The target was a phage protein from Betaproteobacteria.

Target sequence: MSSYYVVSVNHTHRRHKYITFWRPDDRGYCWALSNAGKYAEANIRAHLGYYNSGCSSIAVRCQIVDPLGVAPIPGHHDFDAGPVVENTRANWKVLLANMVTQPQYKPHPLFKGARRAEWEMA

Starting minibinder sequence: SARAELEALRRRMLGEAIALAEERMRASGSETVDEDAVMAEVIRRNRGELFRLYREEHGDTAELEEEFRDYLEELKTRLLVRYGNYAEEARRQ

A model of the two together, with the target as the first chain:
Amino acid sequence: MSSYYVVSVNHTHRRHKYITFWRPDDRGYCWALSNAGKYAEANIRAHLGYYNSGCSSIAVRCQIVDPLGVAPIPGHHDFDAGPVVENTRANWKVLLANMVTQPQYKPHPLFKGARRAEWEMA
Amino acid sequence: SARAELEALRRRMLGEAIALAEERMRASGSETVDEDAVMAEVIRRNRGELFRLYREEHGDTAELEEEFRDYLEELKTRLLVRYGNYAEEARRQ
């Protein structure tokens, strides 16, 4: 039985060091994978427009995400809970290549070095 | 220092967020709340003081407005994460 993390696209910002995930039961956000919700595939697929919209969220199998986890930078994160996933082009590439399905809206993740969209330049 | 005051304000904002979330859950009878809306409101209430302290700490540069907007987005996520830690701990009890 495979479980999914839900990655928050819209709550991961260019200057964040870590990629933001959803907590269990749709109850908020976290950086530490130890605090992240593990969603059943059936639930994810029944509500793709919510869990895998592309613009706000993408769902990715835990076994794809877990190897990306690293120890947090000490003192940066409350209680230094981890592991965390660094907010980098390389990690987003892995996540976007492994979304549960192609979302309706193309994800535009923000990380250091990401190309600015025209609407961000106003 | 402006740095110390800014840190103190951010800690106070978490307390404000907790209080606001509890008030909204009580008013609606729900065990959950729209956390994005709560954090947005708390930031809105404190935006002026945040800007004053941010400017005092980082100086009046050409990039100040843009950097402050980025700072607020990062702050919102930090509040969401820290509130989540609080809410999870409260539920365990």

All structures and changes in binding described here were predicted by computation rather than measured.

Within the binder, glutamate in place of Thr77 decreased the predicted affinity for the target. Thr77, on the binder's third helix, had hydrogen-bonded to the backbone of target His11 and rested against His16. The variant could not be placed reliably on the target, perhaps because a long, charged side chain did not fit where the small threonine had.

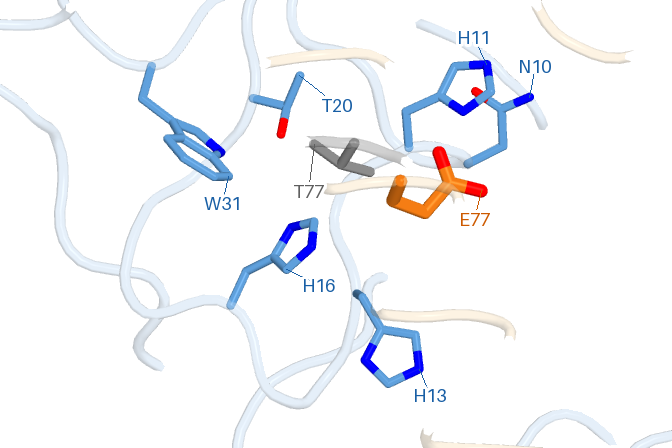
Glutamate (orange) in place of binder Thr77 (gray), with target residues including His11, His13 and His16 in blue. These views use one predicted model apiece and draw its polar contacts as dashes; the text goes by what most predictions agree on, which may be fewer bonds.

With leucine in place of Gly84, the modelled complex seemed more loosely bound. This glycine, further along the third helix, had only grazed target Arg23. No dependable structure emerged for the variant, so crowding by the bulky leucine was only a possible explanation.

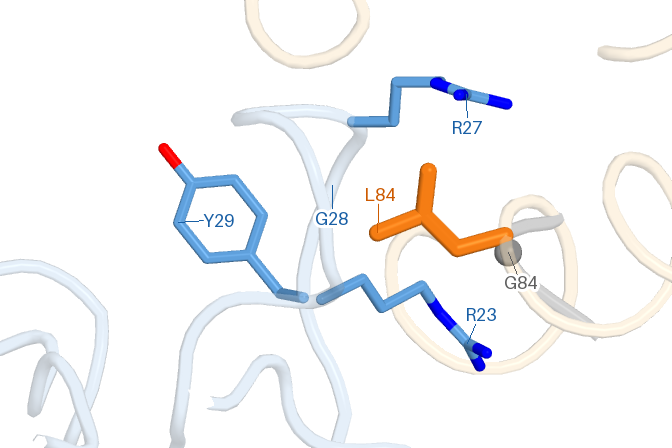
Leucine in place of Gly84, laid onto the earlier design's pose beside target Arg23, Arg27 and Tyr29.

According to the prediction, the variant with glutamate in place of Arg78 bound better than the starting binder, and it became the working design. The third-helix arginine had brushed target Trp31 and His76, whereas glutamate settled against Trp31. The binder shifted: its Glu74 gained a backbone hydrogen bond with target His16, Val81 met target Tyr29 and Asn85 met target Phe79, while Leu80 left target His11. A negative charge plausibly suited this arginine-rich site better than a positive one.

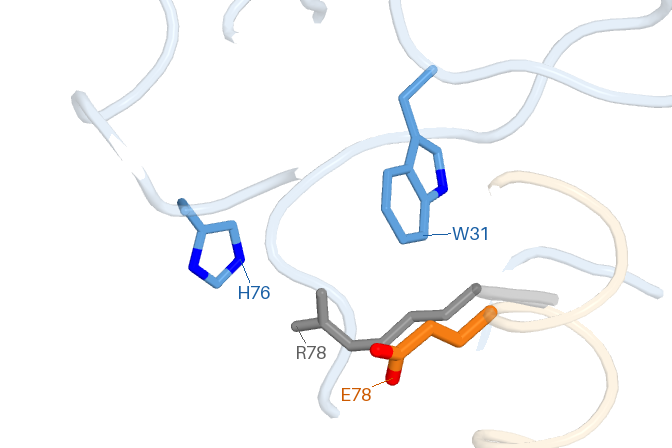
Glutamate in place of Arg78, with target Trp31 and His76.

The variant with glutamate in place of Val81 showed a large loss in computed affinity. The valine had nestled against target Tyr29, Cys30 and Trp31. The variant's placement was uncertain, but burying a charge in that largely nonpolar patch was probably costly.

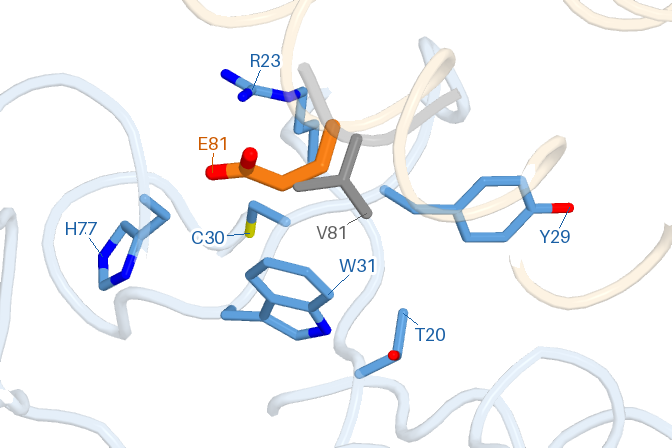
Glutamate in place of Val81, with target Tyr29, Cys30 and Trp31.

The binder with proline in place of Leu14 was expected to bind about as avidly as the working design, and was not kept. Leu14, on the first helix, had skimmed target Asp78, and proline made no lasting contact. Binder Arg82 lost its salt bridge to target Asp78, while Glu66 came against target Met121. Proline usually strains a helix, but no clear penalty appeared at this peripheral position.

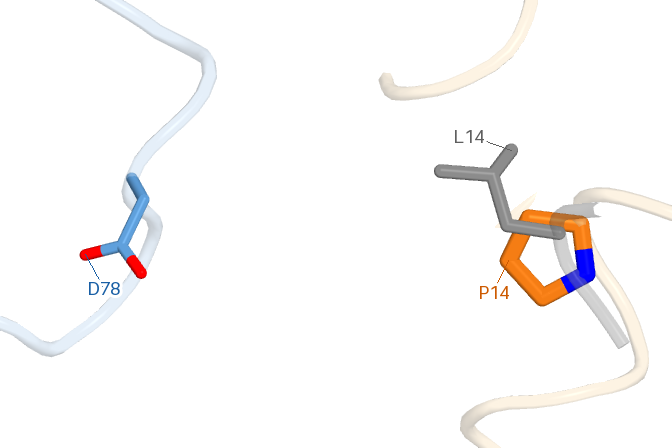
Proline in place of Leu14, with target Asp78.

Leucine in place of Glu67, alanine in place of Tyr71 and asparagine in place of Gly84 together made a weaker predicted binder than the working design. On the third helix, Glu67 had formed a salt bridge with target Arg15, while Tyr71 and Gly84 had lightly touched target Arg15 and Arg23, respectively. The variant had no trustworthy binding arrangement. Lost charge pairing or crowding at position 84 might have contributed, but the effects could not be separated.

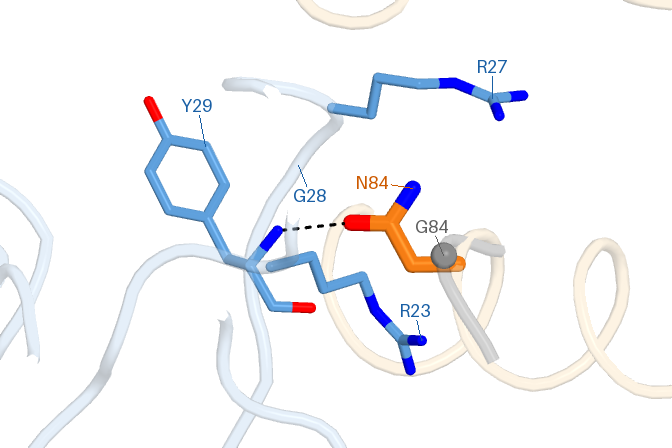
Asparagine in place of Gly84, with target Arg23, Arg27 and Tyr29.

Within the binder, isoleucine in place of Glu67, asparagine in place of Glu74 and glutamine in place of Arg82 greatly decreased the predicted affinity. Both glutamates had paired with target Arg15, and Arg82 with target Asp78. Glu74 had also contacted target His13 and His16. The new complex could not be modelled with confidence. Removing these complementary charges together was a likely cause, though no single substitution could be blamed.

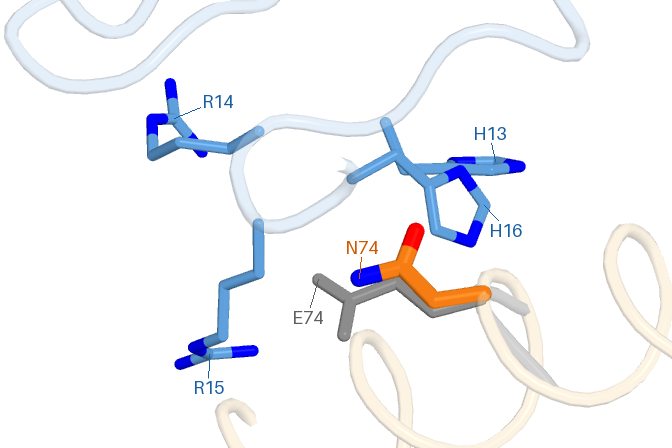
Asparagine in place of Glu74, laid onto the earlier design's pose beside target His13, Arg15 and His16.

With tyrosine in place of Glu66, aspartate in place of Glu74 and arginine in place of Glu78, the modelled complex seemed more loosely bound. Tyr66 lay against target Arg116 without the former salt bridge. Asp74 stayed in contact with target His13, Arg15 and His16 but lost the salt bridge to Arg15, and Arg78 still met target Trp31. Elsewhere, binder Asp36 and Asp70 gained hydrogen bonds to target His11 and His13, respectively, while binder Glu73 and Thr77 lost theirs to His13. Together, the substitutions probably worsened the charge match.

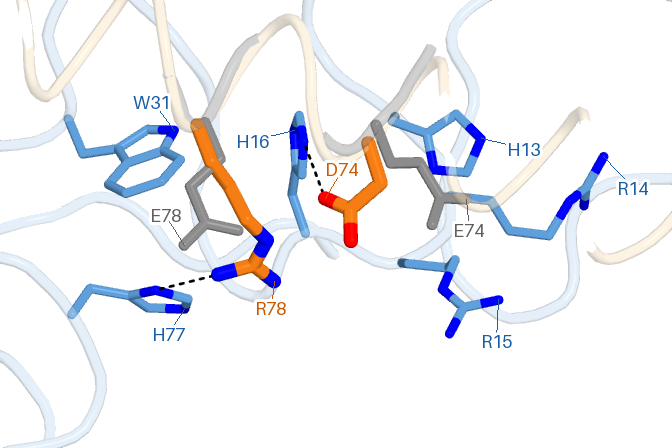
Aspartate in place of Glu74 and arginine in place of Glu78, with target His13, Arg15, His16 and Trp31.

According to the prediction, the variant with aspartate in place of Gly84 bound worse than the working design. Where glycine had hardly reached target Arg23, aspartate pressed against it and hydrogen-bonded to the backbone of target Tyr29. However, neighbouring binder Asn85 lost its contact with target Phe79. Taken with the leucine result, this suggested that a side chain here disturbed the local fit.

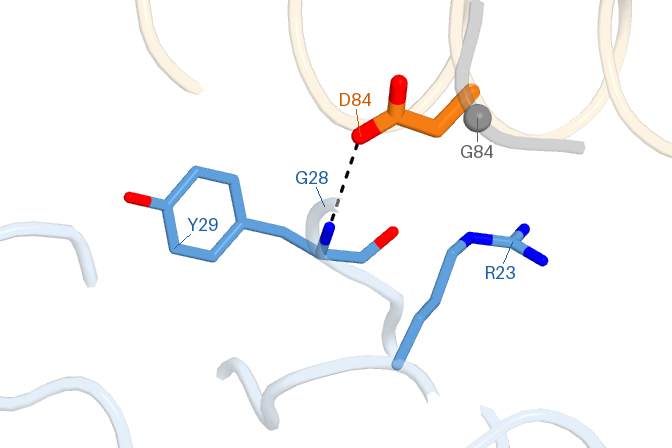
Aspartate in place of Gly84, with target Arg23, Gly28 and Tyr29.

The variant with glutamate in place of Asp70 showed a gain in computed affinity and became the working design. The third-helix aspartate had formed a salt bridge with target Arg116 alone, whereas glutamate also reached Arg14 and Arg15. The extra methylene group apparently carried the same charge further into this cluster of arginines.

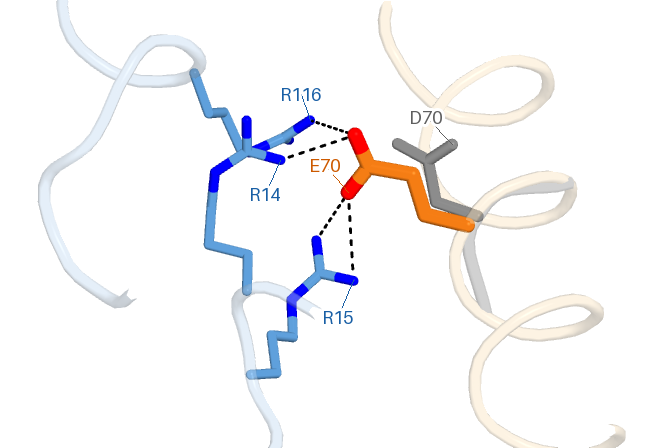
Glutamate in place of Asp70, with target Arg14, Arg15 and Arg116.

The binder with aspartate in place of Glu31, glutamate in place of Asp36 and aspartate in place of Asn85 was expected to bind about as avidly as the working design, and was set aside. Binder position 31, in a loop and previously without a steady contact, now grazed target Arg27. On the second helix, Glu36 turned faint contacts with target His11 and Tyr29 into hydrogen bonds. Asp85 exchanged a hydrogen bond to target Arg23 for a salt bridge, but left target Phe79 and sat near the like charge of target Asp78. Gains and losses may have cancelled.

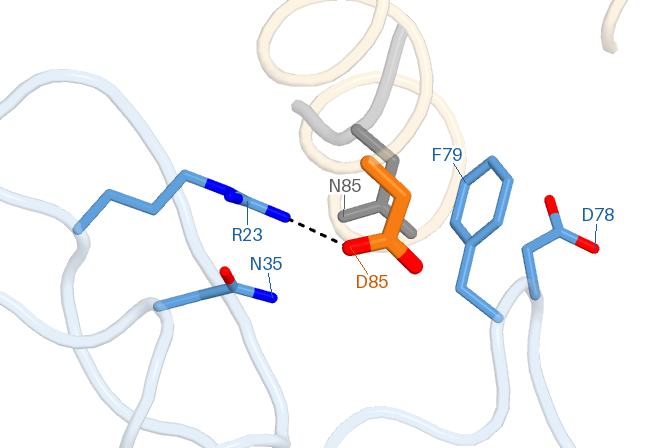
Aspartate in place of Asn85, with target Arg23, Asp78 and Phe79.

Aspartate in place of Glu31, glutamate in place of Asp36 and aspartate in place of Glu67 made a stronger predicted binder than the working design, and all were carried forward. Binder position 31 had no persistent contact before or after, and Glu36 again hydrogen-bonded to target His11 and Tyr29. Glu67 had by now only brushed target Arg15, whereas Asp67 formed a salt bridge with target Arg116. The new polar contacts plausibly helped, although none of these substitutions was tested alone.

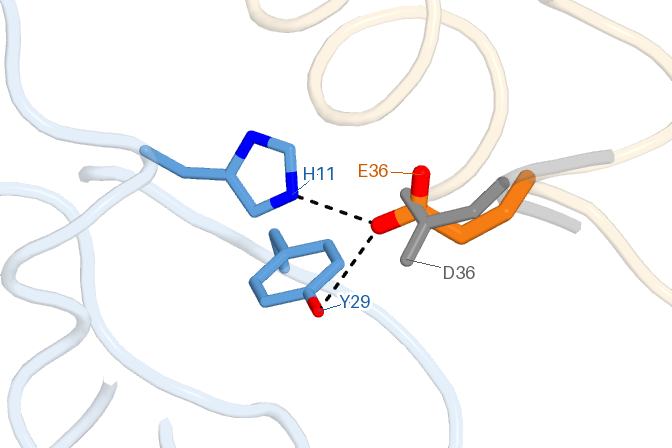
Glutamate in place of Asp36, with target His11 and Tyr29.

Within the binder, glutamine in place of Glu78 sharply decreased the predicted affinity. The glutamate had hydrogen-bonded to target His16 and lain against both His16 and Trp31, while glutamine scarcely reached either. Binder Thr32 also left target Arg27, and Glu66 lost its salt bridge to target Arg116. Since the side chains are similar in size, the negative charge appeared to matter, consistent with glutamate's earlier advantage over arginine.

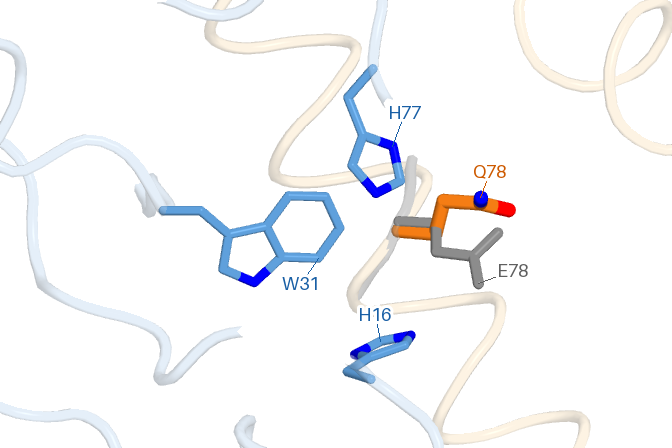
Glutamine in place of Glu78, with target His16 and Trp31.

With methionine in place of Val81, the modelled complex seemed far more loosely bound. Methionine kept the valine's contacts with target Tyr29, Cys30 and Trp31 and added Thr20, while binder Glu70 came near the like charge of target Glu120. These contacts did not readily explain so large a loss. As with glutamate here, a longer side chain may have fitted less well than compact valine.

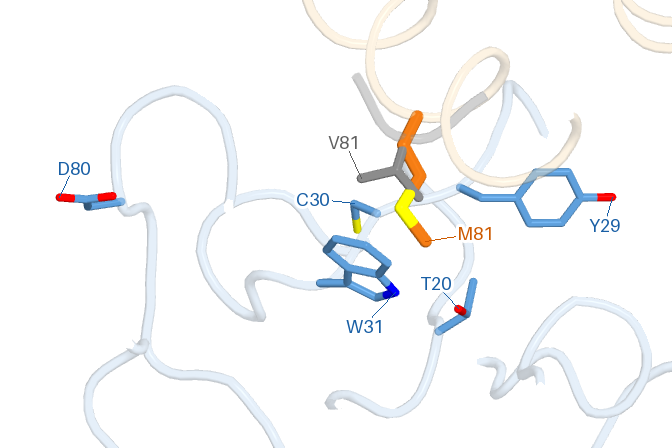
Methionine in place of Val81, with target Thr20, Tyr29, Cys30 and Trp31.

According to the prediction, the variant with aspartate in place of Glu70 bound worse than the working design. This reversal kept the salt bridge to target Arg116 but lost the one to Arg14, supporting the inference that reach mattered here.

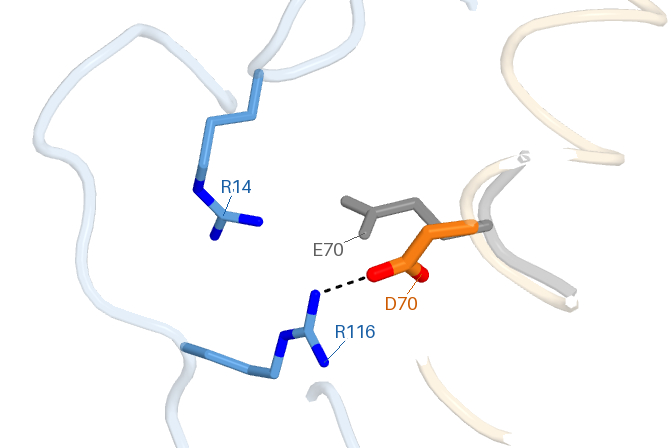
Aspartate in place of Glu70, with target Arg14 and Arg116.

The variant with glutamate in place of Leu80 showed a large loss in computed affinity. Glutamate lay against target Tyr29 as leucine had, but binder Glu36 lost its hydrogen bonds to target His11 and Tyr29, and Glu74 no longer rested on target His16. The added charge may have repelled Glu36 from the tyrosine they shared.

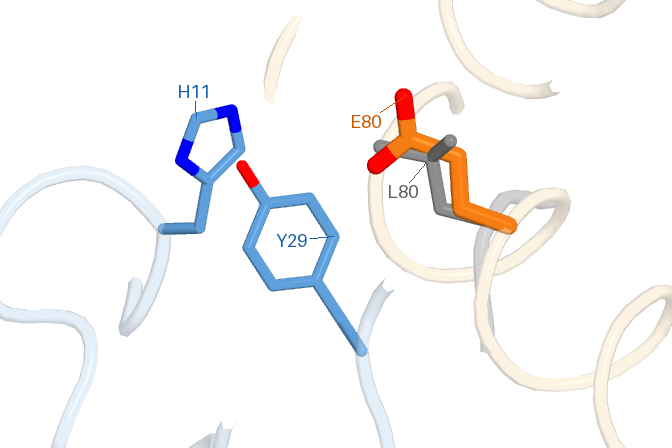
Glutamate in place of Leu80, with target His11 and Tyr29.

The best design overall carried aspartate in place of Glu31 and Glu67, and glutamate in place of Asp36, Asp70 and Arg78. It was predicted to bind far better than the starting binder, with a confidently modelled interface.

Final sequence: SARAELEALRRRMLGEAIALAEERMRASGSDTVDEEAVMAEVIRRNRGELFRLYREEHGDTAELEEDFREYLEELKTELLVRYGNYAEEARRQ

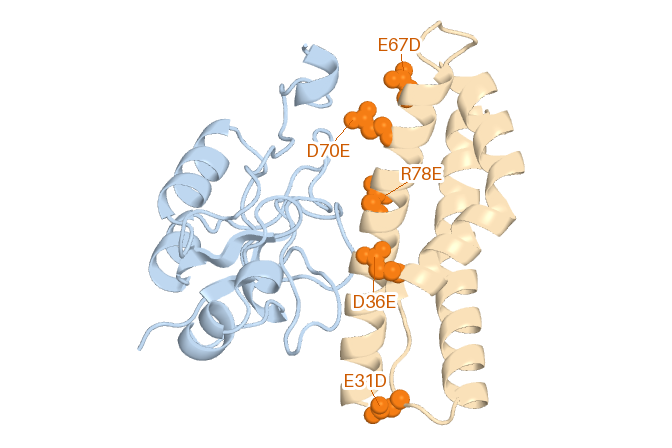
The whole final complex, with the target in pale blue, the binder in pale orange and side chains that differ from the start as orange spheres.

The predictions favored an interface carried mainly by the binder's third helix, with acidic residues at positions 66, 67, 70 and 74 facing target Arg14, Arg15 and Arg116. Glutamate was preferred to aspartate at 70, and to arginine or glutamine at 78, beside target His16 and Trp31. The same helix did best with small, polar Thr77 among the target's histidines, nonpolar Leu80 on target Tyr29, compact Val81 against target Tyr29, Cys30 and Trp31, and glycine at 84. Binder Asn85, by target Arg23 and Phe79, and Glu36, reaching target His11 and Tyr29, added contacts whose separate value was not established.

The predictions disfavored glutamate at binder positions 77, 80 and 81, a longer side chain at 81, added bulk at 84, and combinations that stripped acids from the arginine-facing stretch. Negative charge appeared to help only where it suited its immediate surroundings, and extra contacts alone did not ensure tighter predicted binding.